Side-chain substitutions in a minibinder against a response regulator receiver protein

The starting design is a helical minibinder of 89 residues that sits with its second and third helices against a response regulator receiver protein from Methanomicrobiaceae. All structures and outcomes described here are computed, and none comes from an experiment.

Target sequence: MSGDVERSADDPVKILIVEDDAIIAMDMEQVLNGKGYKVVGRVDRGEKALDAVEEKKPDIVLMDINIKGSLNGIDVAKMLLNDIHIKVIYVTAYSDVNMKEKAFETEPVGYLIKPVRETELIDMIRQATGGDS

Starting design: MIFEELLEAVEQIEDDEARKRLVRLVRIAADLEDYEAVYQLRRNIEATVRFFELSDEERRKLLKHIKRAEREFRRRAEREDFEFFRRFR

Predicted structure:
Amino acid sequence: MSGDVERSADDPVKILIVEDDAIIAMDMEQVLNGKGYKVVGRVDRGEKALDAVEEKKPDIVLMDINIKGSLNGIDVAKMLLNDIHIKVIYVTAYSDVNMKEKAFETEPVGYLIKPVRETELIDMIRQATGGDS
Amino acid sequence: MIFEELLEAVEQIEDDEARKRLVRLVRIAADLEDYEAVYQLRRNIEATVRFFELSDEERRKLLKHIKRAEREFRRRAEREDFEFFRRFR
């Protein structure tokens, strides 16, 4: 019998937002905090995303592909592949098949195309945190 | 004033989900109060109009008010650059 314990309101799912549009990032934060998640950071470039992951240890990264800096969101996700505790959900304007194929090489738990309905975002996060059961 | 007029236009949006989202976006931009935020707000309004398929009347009103806000903050940024530049000469 495994010792799996459901997360309580005292230990909410931690989310890092990687998005260079401040309006979108702040809107996502407001929505997610209102649903009982904990947004532990918002960053607008890949290098800062790596630093934030190390510092904040999120459970989920909401990852835009087109972000500032020398690393795009797929590059960042590739660097996170060895951390089995972090799950990536892409939230991006790219719907192109080639870009999606590159993104899926990083084994994300979801791929959402902006604009995203609030329910789609919440459902994806819920699936990512409960999908093993 | 400018965000007040935009909020009034947003409150007239028929689709409940679009209206609630747009209220949040406008309030976020108002809190930031800079040109980049207003530019980002315009892009996000345009995306919302398309995604929720808002009416032409709704689209026109929203774009009218956000374009006015964008021009005002552009002029503000230009005045601030001029004042800053003068102090260093």

The site on the target has two parts. One runs from the loop residue Asp21 into a helix bearing Ala22, Ile23, Ile24, Met26, Asp27 and Gln30. The other comprises the loop residues Pro115, Val116 and Arg117, with Glu118 in the helix that follows.

From helix 2 of the binder, Leu25, Ile28 and Leu32 lie along the target helix, and Arg24 forms a salt bridge with its Asp27. Binder Glu17 pairs with target Arg117, while binder Arg21 hydrogen-bonds to the backbone of Val116. From helix 3, Gln40 and Asn44 meet the target between Asp21 and Ile24, and Phe51 rests on Pro115 and Arg117. Each step below changes a binder residue in the template, meaning the best design so far, and is judged against that template.

Step 1. Arg24→Asn, in helix 2, is disfavored by the calculation. The arginine forms a salt bridge with target Asp27, whereas the asparagine makes hydrogen bonds to Asp27 and Gln30. The position therefore stays in touch with the target, but through a short, neutral amide. The likely inference is that these hydrogen bonds do not make up for a long, positively charged side chain paired with the carboxylate. The starting design remains the template.

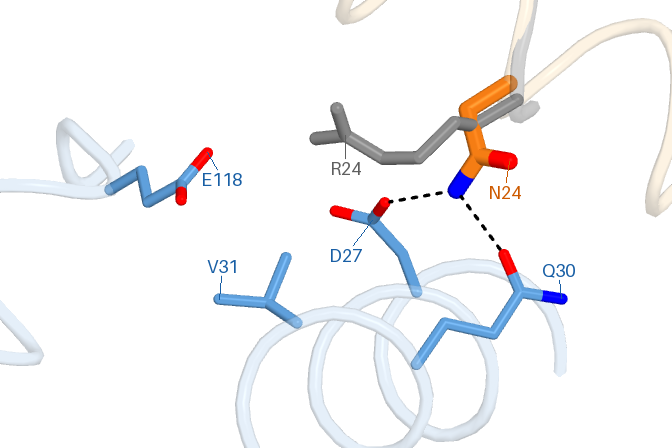
Arg24→Asn beside target Asp27, Gln30, Val31 and Glu118, with the old side chain in gray, the new one in orange and the target's residues in blue. These views use one predicted model apiece and draw its polar contacts as dashes; the text goes by what most predictions agree on, which may be fewer bonds.

Step 2. Glu17→Trp leaves the calculated standing about the same. The salt bridge from this helix 2 position to target Arg117 disappears. In its place the large indole lies against Pro115, Val116 and Arg117 and makes a hydrogen bond to Glu118. Elsewhere, binder Gln40 loses its packing against Ile23, and Phe51 loses its packing against Arg117. The new surface contact may simply offset these losses, and Glu17 is retained.

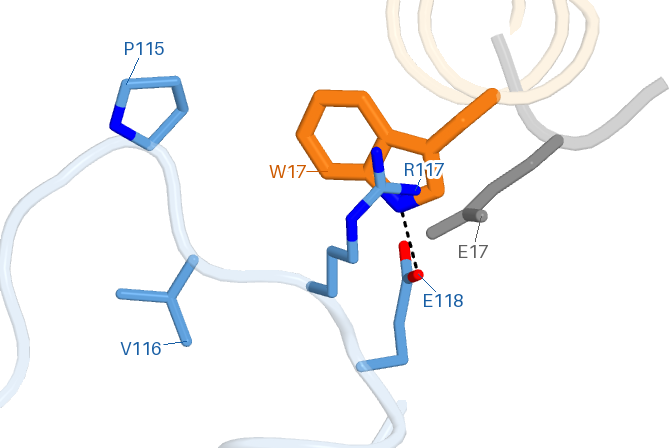
Glu17→Trp with target Pro115, Val116, Arg117 and Glu118.

Step 3. The calculation strongly disfavors Ile28→Gln. In the template this helix 2 isoleucine nestles among target Ile23, Met26, Asp27 and Gln30, across the face of the target helix. With glutamine, the binder cannot be placed reliably, so there are no new contacts to interpret. A plausible reading is that the spot needs a nonpolar side chain, since an amide placed against isoleucine and methionine would give up water without finding good hydrogen-bond partners. The template keeps Ile28.

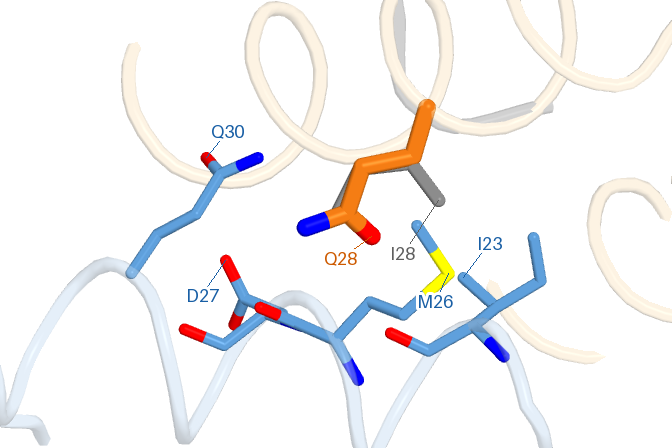
Ile28→Gln, with the variant laid onto the earlier design's pose, among target Ile23, Met26, Asp27 and Gln30.

Step 4. Phe51→Leu, in helix 3, is favored by the calculation. Leucine rests on the same target residues as phenylalanine, Pro115 and Arg117, and binder Ala47, one turn back along the helix, now also reaches Pro115. The proline ring and the aliphatic stem of the arginine both offer nonpolar surface. The smaller side chain may cover that surface while letting helix 3 settle more closely against the loop, which would account for the alanine contact. Leu51 enters the template.

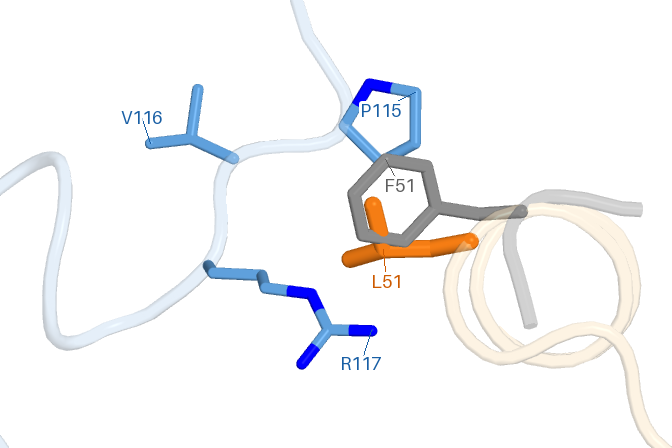
Phe51→Leu next to target Pro115, Val116 and Arg117.

Step 5. With Leu25→Met, the calculation favors the variant over the template. Both side chains lie against target Ile23 and Asp27 from helix 2, so the changes in contact appear elsewhere. Binder Asn44 gains packing against Ile23, and binder Glu17 gains a hydrogen bond to the backbone of Glu118, although this also brings the two negative charges close together. Methionine is unbranched and more flexible than leucine, and it may allow a small adjustment in how the binder sits. The template now carries Leu51 and Met25.

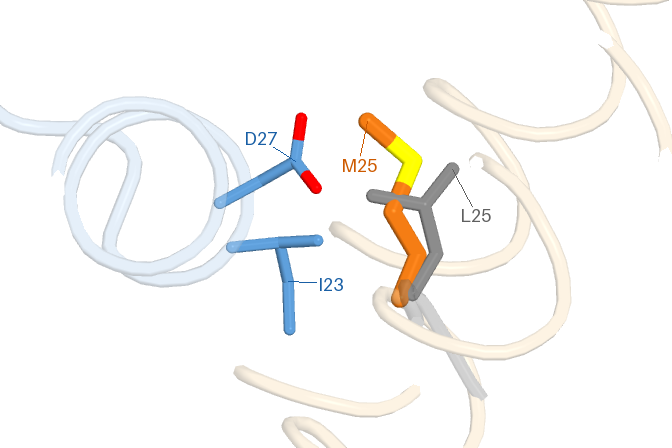
Leu25→Met against target Ile23 and Asp27.

Step 6. Leu32→His is disfavored. Further along helix 2, the leucine contacts target Met26, and the histidine does the same, so the pattern of contacts does not explain the result. On chemical grounds, a flat, polar imidazole is probably a poorer partner for methionine than an aliphatic side chain is, and here it gains no hydrogen bond to the target in return. Leu32 stays.

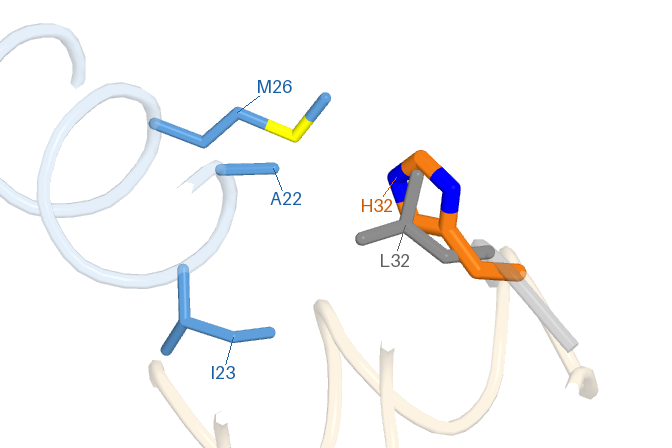
Leu32→His near target Ala22, Ile23 and Met26.

Step 7. Phe52→Tyr is neither favored nor disfavored. In the template this helix 3 ring lies against target Arg117, and the tyrosine ring keeps that contact. The neighboring binder residue, Leu51, gains a backbone hydrogen bond to Arg117, without a clear effect on the outcome. Either aromatic ring can lie along an arginine side chain, and the added hydroxyl appears to contribute little. The substitution is not carried forward.

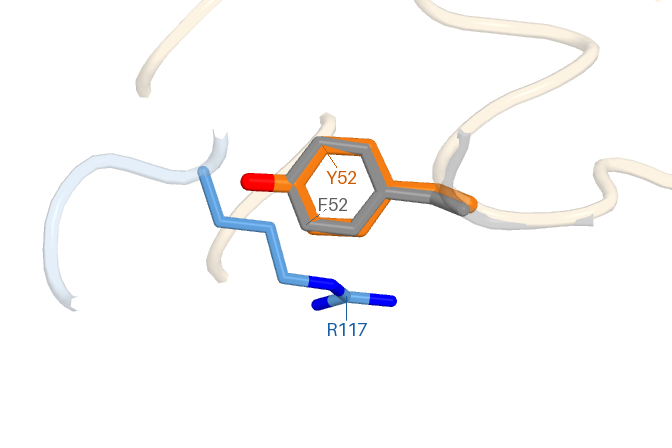
Phe52→Tyr beside target Arg117.

Step 8. The calculation is indifferent to Arg79→Ala. The position lies in helix 4, and neither residue makes a lasting contact with the target. The backbone hydrogen bond from binder Leu51 to target Arg117 appears here too. Because it also follows a substitution away from the interface, it may reflect small variations in the modelled pose more than the chemistry of any one side chain. Arg79 is kept.

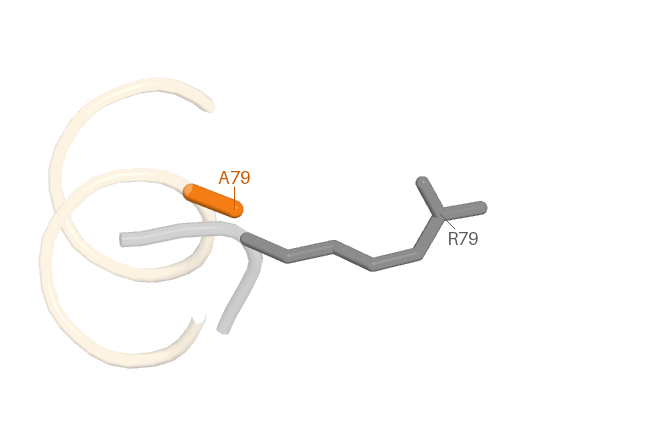
Arg79→Ala, with no target residue close enough to be drawn.

Step 9. Asp16→Glu makes no appreciable difference to the calculation. The substitution lengthens an acidic side chain in helix 2, which has no persistent contact with the target in either form. The adjacent binder Glu17 loses its hydrogen bond to the backbone of Glu118, but also moves clear of that residue's negative charge. These two effects may cancel, or both may be minor. The template is unchanged.

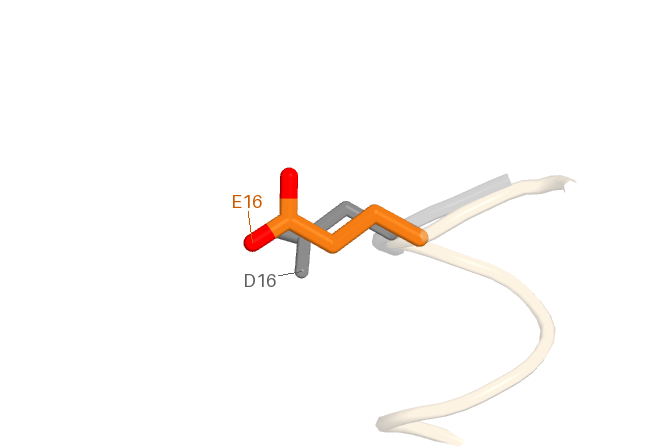
Asp16→Glu, with no target residue near enough to appear.

Step 10. Glu83→Gly, in helix 4, comes out level with the template. Neither the glutamate nor the glycine engages the target, and the contacts elsewhere are unchanged. Glycine generally destabilizes helices, but near the end of the chain and away from the interface any such cost does not show in the outcome. Glu83 remains.

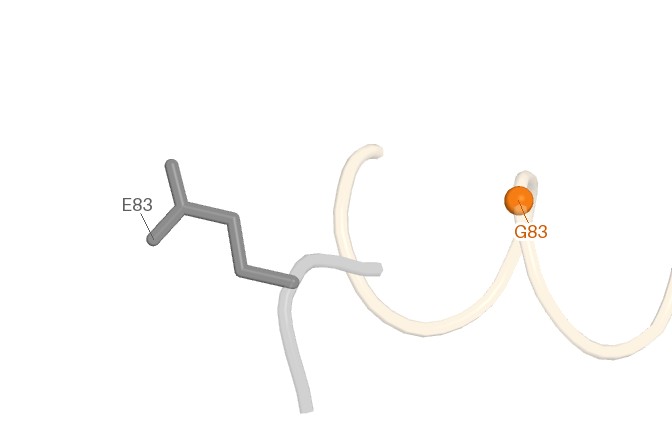
Glu83→Gly, with the old binder laid onto the new pose and no target residue close enough to be drawn.

Step 11. Arg24→Glu is heavily disfavored by the calculation. The substitution reverses the charge of the side chain that pairs with target Asp27, and no dependable pose is obtained for the variant. If the binder sat as before, one carboxylate would face another, so repulsion probably adds to the loss of the salt bridge. That would fit the smaller setback seen with neutral asparagine in step 1. The template retains Arg24.

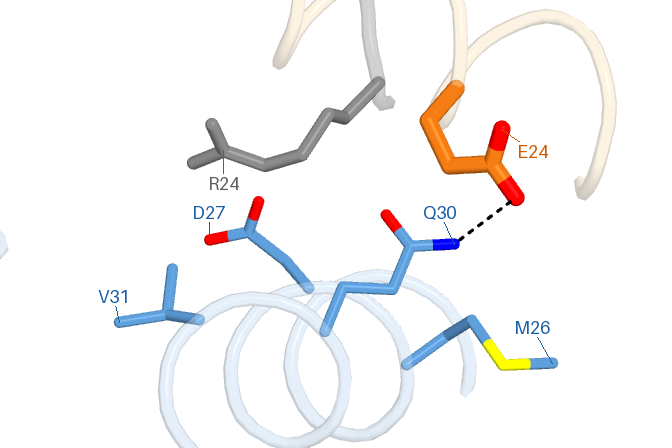
Arg24→Glu with target Met26, Asp27, Gln30 and Val31.

Step 12. For Thr48→Gln, the calculation shows no real preference. The threonine in helix 3 makes no sustained contact with the target, and the longer glutamine only grazes Pro115. Binder Arg21 gains a salt bridge with target Asp27, and binder Glu17 is no longer close to the like charge of Glu118. Both changes look helpful electrostatically, and the contacts do not explain why no gain follows. Thr48 stays in place.

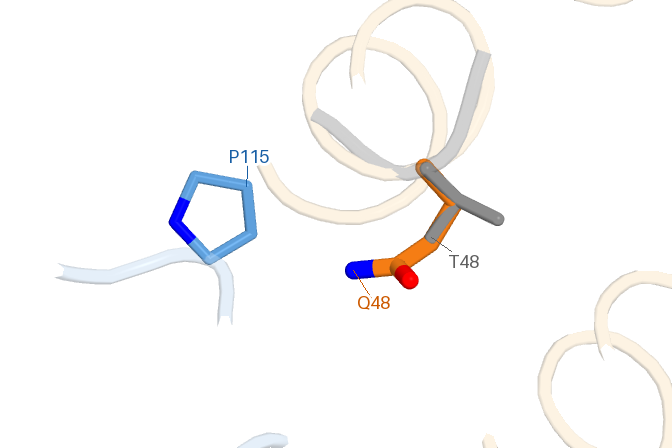
Thr48→Gln near target Pro115.

Step 13. Glu72→Gly is neutral in the calculation. Like the other helix 4 positions tested, this one has no stable contact with the target before or after the change. Removing its charge and side chain leaves the interface as it was, although that says little about the stability of the binder on its own. The substitution is not adopted.

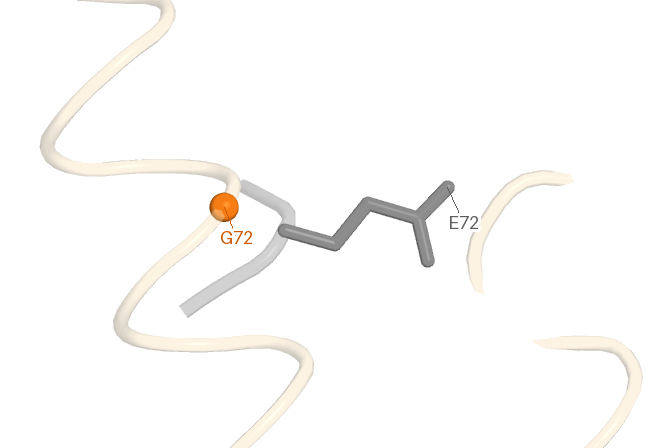
Glu72→Gly, with no target residue within drawing range.

Step 14. The calculation disfavors Asn44→Ile, in helix 3. Asparagine hydrogen-bonds to target Asp21 while lying against Ile23 and Ile24. Isoleucine keeps the packing but cannot make the hydrogen bond. Binder Ala29 gains contact with Ile23, while Leu32 loses Met26, and Glu17 loses both its hydrogen bond to Glu118 and the close approach of like charges. Despite the nonpolar neighbors, the position seems to need a polar group for Asp21, though the shifts elsewhere may share the cost. Asn44 is retained.

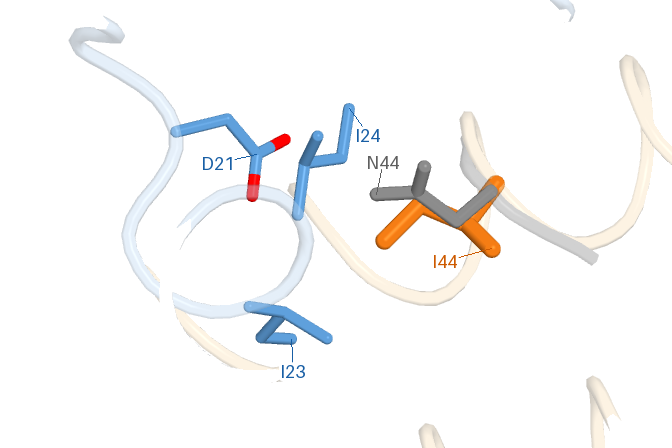
Asn44→Ile among target Asp21, Ile23 and Ile24.

Step 15. Arg24→His is disfavored by a wide margin. Histidine packs against target Asp27 and Gln30 and hydrogen-bonds to both, but the salt bridge is gone. Binder Met25 loses contact with Asp27, and Glu17 loses its hydrogen bond to the Glu118 backbone; a new salt bridge from binder Glu36 to target Lys68 does not compensate. Histidine is mostly uncharged at neutral pH, so all three replacements at this position lack arginine's positive charge, the simplest explanation for their shared direction. The rigid ring may also disturb nearby packing, which could be why it fares worse than asparagine. Arg24 stays.

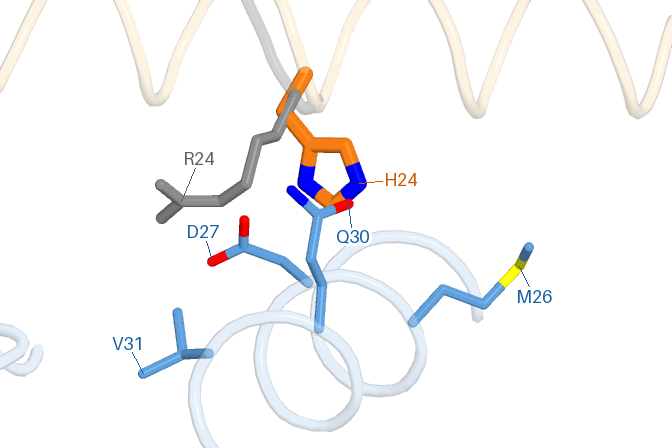
Arg24→His beside target Met26, Asp27, Gln30 and Val31.

Step 16. Glu36→Leu leaves the calculated outcome essentially unchanged. In the template this helix 3 glutamate only brushes target Lys68, in a loop at the edge of the site, and the leucine makes no regular contact. Although the glutamate and lysine have complementary charges, so marginal an encounter seems to add little. Glu36 is kept.

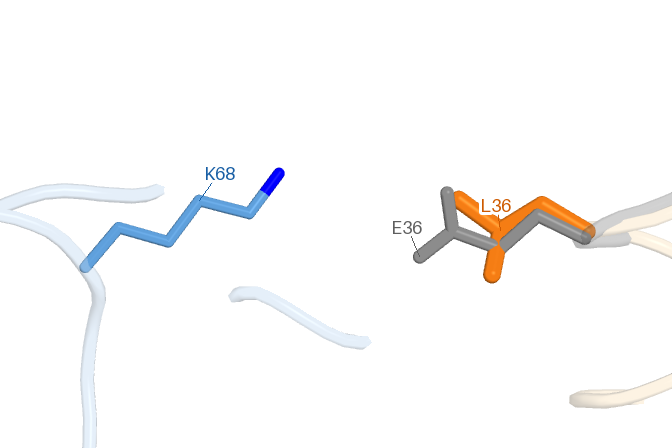
Glu36→Leu near target Lys68.

The best design overall is the template from step 5, carrying Phe51→Leu + Leu25→Met. The calculation strongly favors it over the starting design, and its interface is predicted with confidence.

Final design: MIFEELLEAVEQIEDDEARKRLVRMVRIAADLEDYEAVYQLRRNIEATVRLFELSDEERRKLLKHIKRAEREFRRRAEREDFEFFRRFR

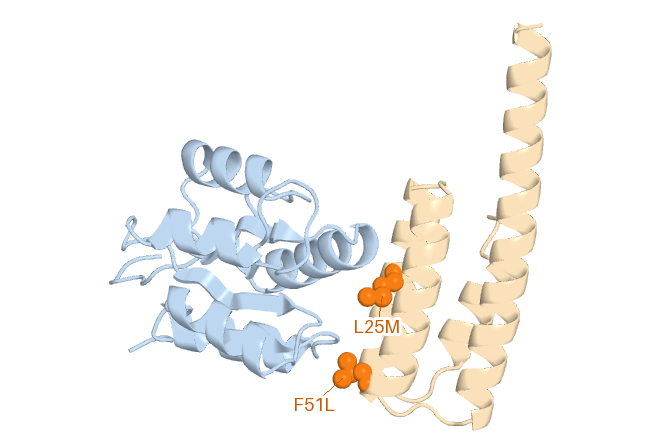
The whole final complex, with the target in pale blue, the binder in pale orange and the side chains that differ from the start as orange spheres.

Against this target, the predictions favor a binder that combines nonpolar packing with well-placed polar partners. Along the target helix, they favor methionine over leucine at binder position 25, isoleucine at 28 and leucine at 32, together covering target Ile23 and Met26. They favor arginine at 24, opposite target Asp27, and asparagine at 44, where it can hydrogen-bond to Asp21 while touching Ile23 and Ile24. At the target's Pro115 and Arg117, leucine is preferred to phenylalanine at binder position 51, and either phenylalanine or tyrosine serves at 52. Binder Arg21 and Gln40 hydrogen-bond to the target backbone throughout the best design's modelled pose, but their importance is untested.

The changes to avoid, on these predictions, are loss or reversal of the positive charge at position 24, polar side chains at 28 or 32, and a purely nonpolar one at 44. Position 17 tolerates tryptophan in place of glutamate, and the substitutions tried at 16, 36, 48 and in helix 4 matter little. Added contacts alone are a poor guide: both favored substitutions keep the nonpolar character and target partners of the original residue and change its shape.